# Binder mutations against a bacterial flavodoxin-like protein

The target is a flavodoxin-like domain-containing protein from bacteria.

Target sequence: MDRKTFMISLCSAMALGCLRAQSAPSAPAKKALIVYFSWSGNTRGIAKKIKSITGADIAELELEKPYSRNYNTCLDEALSDQKKRARPKLKNSFENLGDYGSILLGYPNWWASIPMPIATFLESYDFKGKAIIPFCSHGGGRLGQSVSAIAKLCPGSPIKTPLSVHYSGGRSLAKDLDEWLTKNGLK

Starting minibinder sequence: MTFLEFALLVYEAAEDGSEEFESLVEEFKEEFEIDADAETLIKIFKKYAETGTAEELLKELQRRFYPF

Predicted starting complex, target first:
Amino acid sequence: MDRKTFMISLCSAMALGCLRAQSAPSAPAKKALIVYFSWSGNTRGIAKKIKSITGADIAELELEKPYSRNYNTCLDEALSDQKKRARPKLKNSFENLGDYGSILLGYPNWWASIPMPIATFLESYDFKGKAIIPFCSHGGGRLGQSVSAIAKLCPGSPIKTPLSVHYSGGRSLAKDLDEWLTKNGLK
Amino acid sequence: MTFLEFALLVYEAAEDGSEEFESLVEEFKEEFEIDADAETLIKIFKKYAETGTAEELLKELQRRFYPF
Repeated sequence: MDRKTFMISLCSAMALGCLRAQSAPSAPAKKALIVYFSWSGNTRGIAKKIKSITGADIAELELEKPYSRNYNTCLDEALSDQKKRARPKLKNSFENLGDYGSILLGYPNWWASIPMPIATFLESYDFKGKAIIPFCSHGGGRLGQSVSAIAKLCPGSPIKTPLSVHYSGGRSLAKDLDEWLTKNGLK
Repeated sequence: MTFLEFALLVYEAAEDGSEEFESLVEEFKEEFEIDADAETLIKIFKKYAETGTAEELLKELQRRFYPF
């Protein structure tokens, strides 16, 4: 079953490193990973720009059951998920999170917070000691309560300076990303 | 309090004519960083409390201030 199955690939990539890593307590992983959820494509565009600037690894969260492509239906589905504190199932399995010291976490602002696929991701793995660096696409709501929601789900993870981006960002996106990434020690 | 919970609290205060209604609008505005003055929000909440529904209010707030 499911969240624990990702351990299968651990052995093939880490034969020598595993022997040493088990004896080296809490050495921080030095790489960054971009993880994002996107429905309209705004967050995906921002995430791809971050990858082009940083060279970080990147993964899009994929739902077993996608939200409707209809805007109003998606609004209703998202609100229902939030009210029920739903954890929609993801197709993704992340087997290498130990390699990363920083997670660049991307999402649209849905109903003033994170979309529930982000909550599923944050509950599925242990982020203690990993920096979480939020970036949020929005149509006007900026961050809302998203950062506090992330903090509640990731006790023991430093939450670094978040970025809010109006939709997919305009002409200033590259400059805004450069400043934000520099502030967070990622460039 | 979530956006839904807080918006409904303020909506109910408008319906009830509560003395705290306008202060709740200010708290709501600050919590969710609404890009409108308090007078505008007061008018929106009152409109839907008088002539609409809570669901219509939520969708208006989302459309104006928190579009996806």

Every structure and binding outcome here is a computed prediction, with no affinity measurement behind it.

## Trial 1: P67D

Q: Binder Pro67, in the C-terminal loop, rests against target Gly139 and shares a backbone hydrogen bond with it. With P67D, is the binder predicted to become less sticky?

A: Yes, far less, so the starting design remains the parent sequence. Asp67 hydrogen-bonds to target Asn42 and Ser137, but the binder repositions, losing its salt bridge to target Arg142 from Glu33 and its hydrogen bonds to target Tyr71. Here those losses may outweigh the gains.

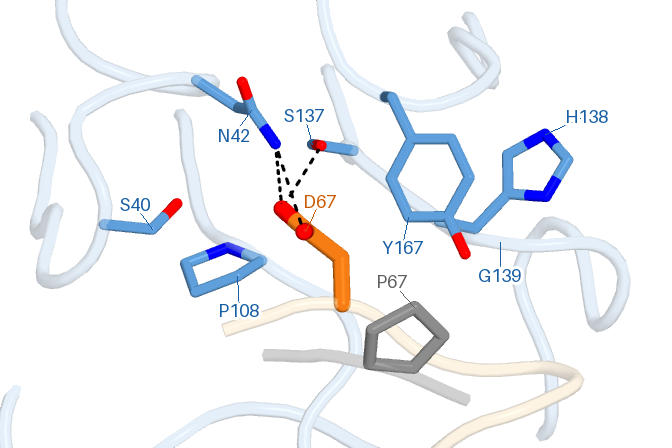
P67D near target Asn42, Ser137 and Gly139, with the old binder laid onto the new pose, the old side chain gray, the new one orange and target residues blue. These views use one predicted model apiece and draw its polar contacts as dashes; the text follows the consensus of the predictions, so the two can differ.

## Trial 2: F68L

Q: Binder Phe68, the terminal residue, nestles among target Tyr71, Cys74, Leu75, Ala78, Trp110 and Trp111. What is the predicted binding consequence of F68L?

A: Reduced binding. Leu68 reaches target Trp39 and Ser40 but leaves Ala78 and Trp111. The binder moves, and Pro67 loses its backbone bond to target Gly139. The smaller side chain seems to settle differently, at a cost in this parent sequence.

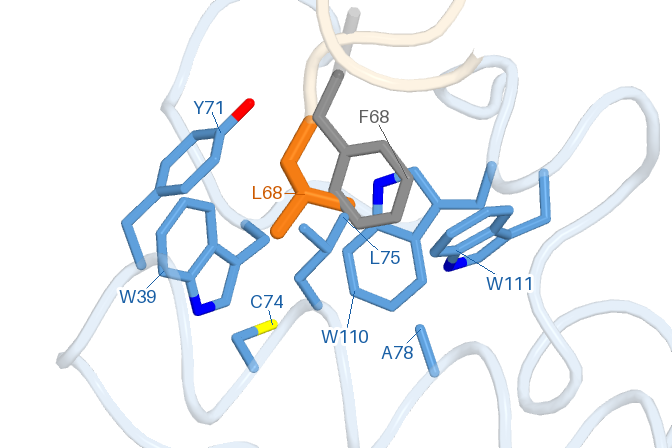
F68L among target Trp39, Tyr71, Leu75, Trp110 and Trp111.

## Trial 3: P67D + F68L

Q: Binder Pro67 lies against target Gly139, and binder Phe68 occupies the hydrophobic pocket around Trp110. Is P67D + F68L predicted to harm or help the complex?

A: To harm it. Asp67 bonds to target Asn42 and Ser137, and Leu68 meets Trp39. The binder again sits differently and loses the links from Glu33 to target Arg142 and from Gln62 to target Tyr71, which may offset the new contacts.

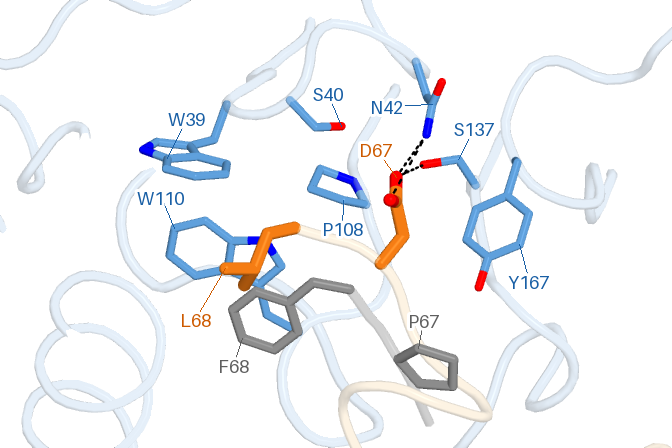
P67D + F68L near target Trp39, Asn42, Trp110 and Ser137.

## Trial 4: M1L

Q: Binder Met1 hydrogen-bonds through its backbone to target Gln145. Claim: M1L is predicted to bind better than the parent sequence. Agree or disagree?

A: Disagree; it is predicted to bind far worse. The variant cannot be placed reliably on the target. Leucine could offer the same backbone bond, so the contacts do not explain this.

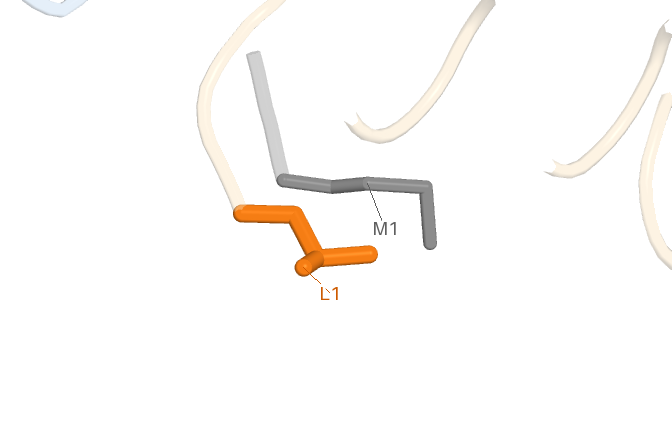
M1L, with no target residue close enough to be drawn.

## Trial 5: F65Y + P67D

Q: Binder Phe65, in the fourth helix, shares a backbone hydrogen bond with target Gly141, as binder Pro67 does with Gly139. Does F65Y + P67D make the binder less sticky in the prediction?

A: Yes, by a large margin. Tyr65 makes backbone bonds along target Gly139 to Gly141, and Asp67 engages Asn42 and Ser137. Yet the binder is displaced and loses the same bonds to target Arg142 and Tyr71 as with P67D alone, a plausible shared cost.

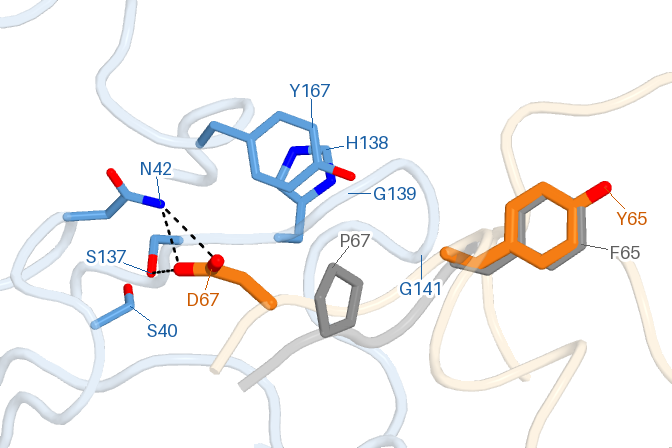
F65Y + P67D near target Asn42, Ser137, Gly139 and Gly141, with the old binder laid onto the new pose.

## Trial 6: F65H

Q: Binder Phe65 meets target Gly141 backbone to backbone. How does F65H affect predicted binding?

A: It reduces it greatly, and no dependable binding position emerges. A smaller, more polar ring may support the end of the helix less well, though the contacts cannot confirm that.

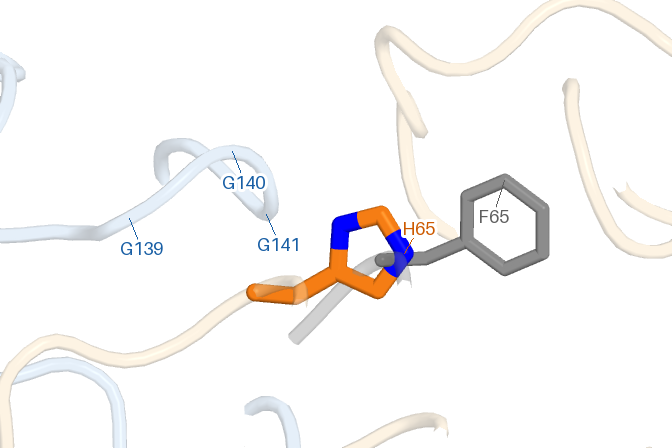
F65H beside target Gly139, Gly140 and Gly141.

## Trial 7: F68M

Q: The ring of binder Phe68 spans the target pocket from Tyr71 to Trp111. Is F68M expected to be harmful or helpful?

A: Harmful. Met68 keeps target Tyr71, Leu75 and Trp110 but gives up Cys74, Ala78 and Trp111, while binder Phe3 and Phe32 lose hydrophobic contacts too. A slender, flexible chain probably fills the pocket less well.

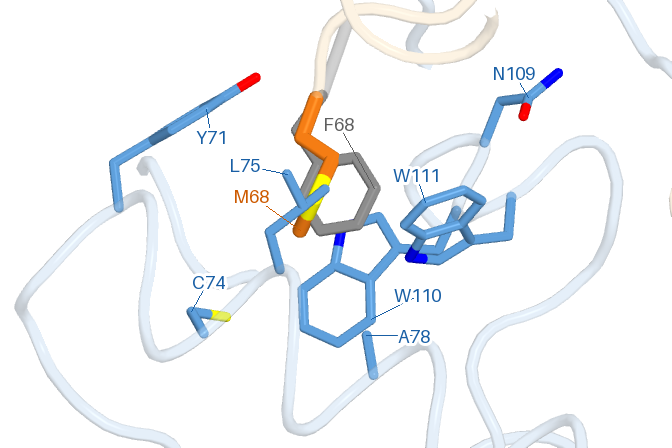
F68M among target Tyr71, Cys74, Leu75, Ala78 and Trp110.

## Trial 8: P67E

Q: Binder Pro67 sits against target Gly139. Claim: P67E improves predicted binding over the parent sequence. Agree or disagree?

A: Disagree; predicted binding is far worse, and the variant's placement is uncertain. Glutamate may be too long for the polar site that aspartate reaches, but there are no trustworthy contacts to check.

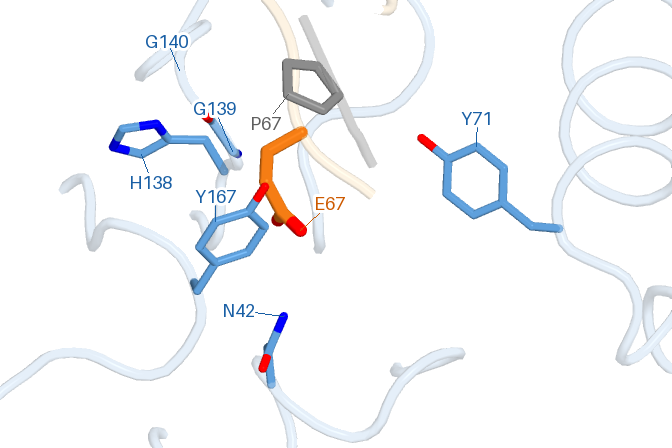
P67E laid onto the earlier design's pose, near target Asn42, His138, Gly139 and Tyr167.

## Trial 9: K59Y + F68W

Q: Binder Lys59, in the fourth helix, forms a salt bridge with target Asp76, and binder Phe68 fills the Trp110 pocket. Is the K59Y + F68W variant predicted to be less sticky?

A: Yes, much less, with no reliable arrangement on the target. Tyrosine cannot form the salt bridge and tryptophan may crowd the pocket, but neither can be blamed individually.

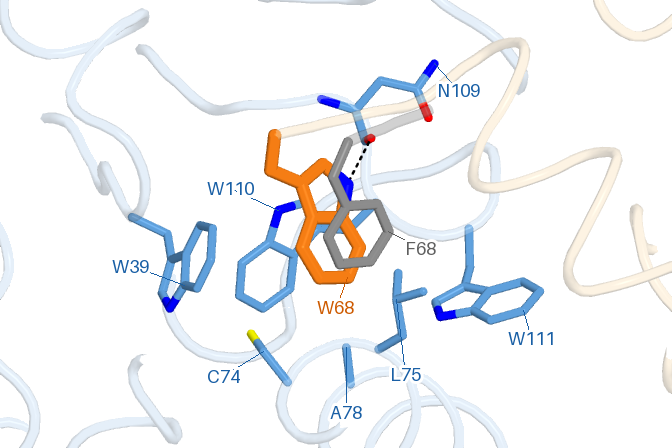
F68W near target Trp39, Leu75, Trp110 and Trp111.

## Trial 10: T2D + F68L

Q: Binder Thr2, in the N-terminal loop, only grazes target Gln145, while binder Phe68 sits in the hydrophobic pocket. What is the predicted binding consequence of T2D + F68L?

A: Enhanced binding, and this becomes the parent sequence. Leu68 contacts target Trp39 and Ser40, and binder Asp35 gains a backbone bond to target Gly140, although the salt bridges to Arg142 and Asp76 disappear. F68L alone lost ground, so T2D makes the difference in this pairing. Asp2 still only brushes Gln145, so its contacts do not say why; an aspartate just ahead of a helix might steady it.

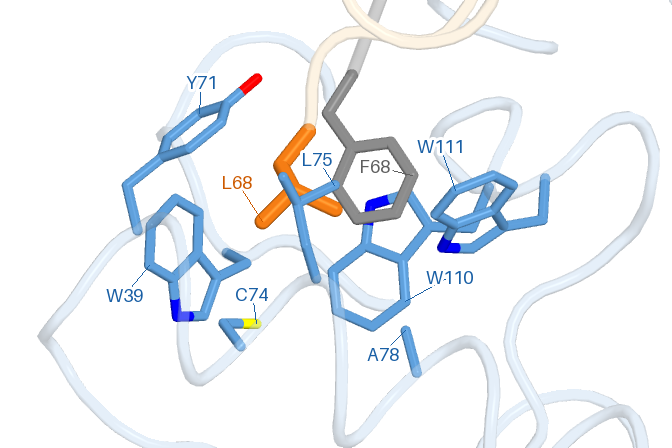
F68L among target Trp39, Tyr71, Cys74, Leu75 and Trp110.

## Trial 11: A38D + F65Y

Q: Binder Ala38, in the third helix, has no lasting target contact. Binder Phe65 now lies against target Gly140 and bonds to the Gly141 backbone. Is A38D + F65Y predicted to harm or help?

A: To help, and both mutations join the parent sequence. Asp38 stays clear of the target, and Tyr65 repeats the contacts of phenylalanine. The contacts leave the gain unexplained, and neither mutation can take sole credit.

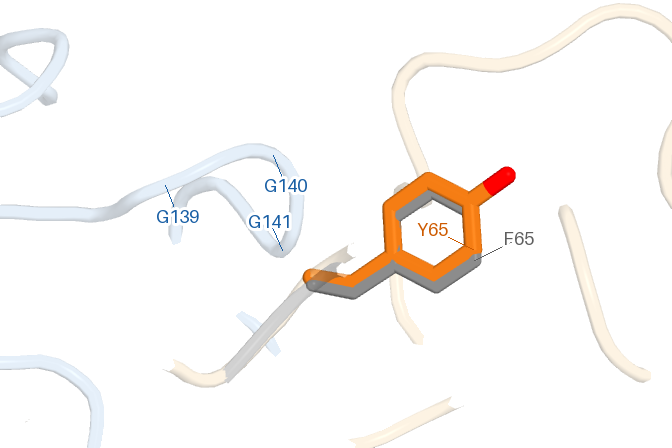
F65Y beside target Gly139, Gly140 and Gly141.

## Trial 12: P67D

Q: Binder Pro67 now touches target Gly139 and Tyr167, without its original backbone bond. Claim: P67D is a better predicted binder than the current parent sequence. Agree or disagree?

A: Agree, and it is carried forward. Asp67 hydrogen-bonds to target Ser40, Asn42 and Ser137, while its backbone bonds to Asn109 and Trp110. Binder Asp2 gains a salt bridge with target Arg85, and binder Leu4 reaches Gln82 and Trp111.

A short carboxylate suits this cluster of hydrogen-bond donors. The same mutation lost ground earlier, when the binder had to move. This parent sequence has already given up Pro67's backbone bond and Glu33's salt bridge, so it may gain the polar bonds more cheaply.

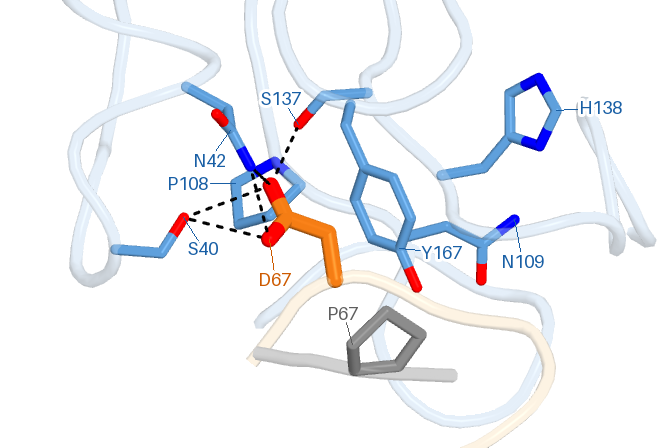
P67D near target Ser40, Asn42, Asn109 and Ser137.

## Trial 13: E33I + K59R

Q: Binder Glu33, in a loop, skims target Gly140 to Arg142. Binder Lys59 lies against target Leu75 and Leu79 and again pairs with Asp76. Does E33I + K59R make the binder less sticky in the prediction?

A: Yes, far less. Arg59 keeps the salt bridge but leaves target Leu79, and Ile33 makes little contact. Binder Asp2 also loses target Arg85. Weaker packing around Leu79 and one less acid near Arg142 are both possible causes, and this trial cannot separate them.

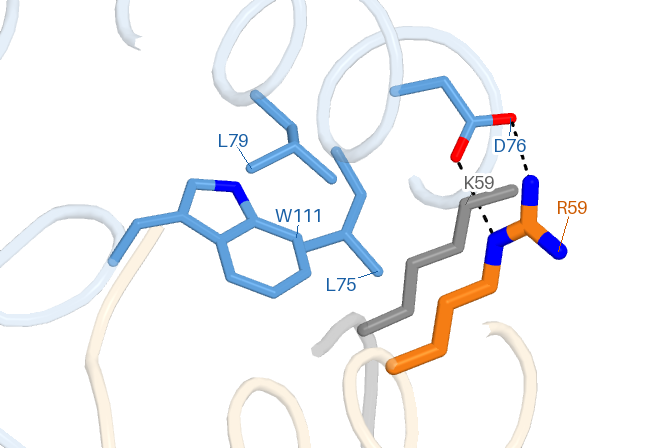
K59R near target Leu75, Asp76, Leu79 and Trp111.

## Trial 14: D67F + L68Q

Q: Binder Asp67 bonds to target Ser40, Asn42 and Ser137, and binder Leu68 contacts Trp39, Cys74, Leu75 and Trp110. What does D67F + L68Q do to predicted binding?

A: It reduces it sharply. The residues roughly trade places: Phe67 takes the hydrophobic pocket, and Gln68 turns toward target Ser40 and Asn42, bonding through its backbone. The pocket stays filled, which suggests that losing the carboxylate's bonds matters, though the salt bridge to target Arg85 also goes.

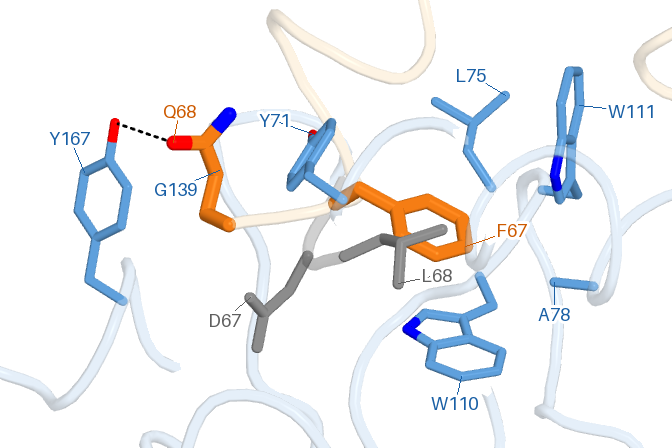
D67F + L68Q near target Tyr71, Leu75, Trp110 and Tyr167.

## Trial 15: Y66L + L68W

Q: Binder Tyr66, in the C-terminal loop, lies against target Asn109, Trp111, Ala112 and Gly141, while binder Leu68 holds the Trp110 pocket. Is Y66L + L68W expected to be harmful or helpful?

A: Very harmful, so the parent sequence stands. Trp68 retains the pocket contacts, but Leu66 merely brushes target Gly141, and the Arg85 salt bridge is lost. Removing tyrosine's broad ring is a likely cost, though tryptophan's bulk may contribute.

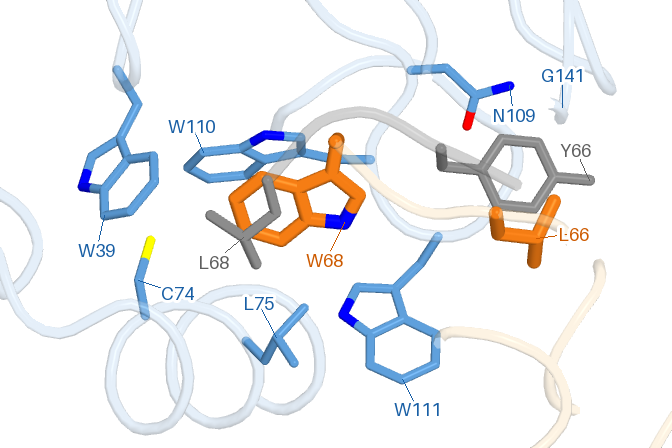
Y66L + L68W near target Trp39, Asn109, Trp110, Trp111 and Gly141.

## The best design and what the target wants

The best design comes from trial 12 and carries T2D + A38D + F65Y + P67D + F68L. It is predicted to bind far better than the start, with a confidently modelled interface.

Final sequence: MDFLEFALLVYEAAEDGSEEFESLVEEFKEEFEIDADDETLIKIFKKYAETGTAEELLKELQRRYYDL

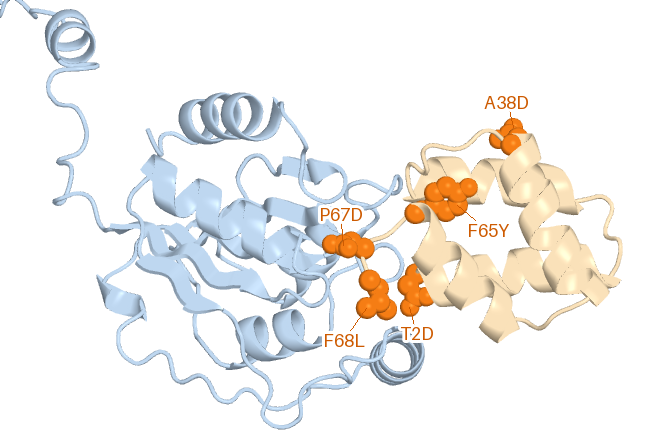
The whole final complex, with the target pale blue, the binder pale orange and the side chains that differ from the start as orange spheres.

The predictions favor a binder whose C-terminal residues carry the interface. Tyr65 runs its backbone along target Gly139 to Gly141, and Tyr66 covers Asn109, Trp111 and Ala112. A short acid at 67 meets target Ser40, Asn42 and Ser137, and a medium-sized hydrophobic residue at 68 fits among Trp39, Cys74, Leu75 and Trp110. Asp67 and Leu68 are favored only in the company of other mutations.

Around this core, the modelled binder sets hydrophobic Phe3, Leu4 and Phe32 against target Trp111 and Ala112. Acidic Asp2 and Glu5 pair with target Arg85, Asp35 with Arg142, and Lys59 with Asp76, while Gln62 bonds to the backbone of Asn109 and Trp111.

The predictions disfavor leucine at binder position 1, histidine at 65, glutamate at 67 and methionine at 68. Replacing Glu33, Lys59 or Tyr66, putting tryptophan at 68, or reversing the polar and hydrophobic order of 67 and 68 also fares badly, though only ever as part of paired mutations.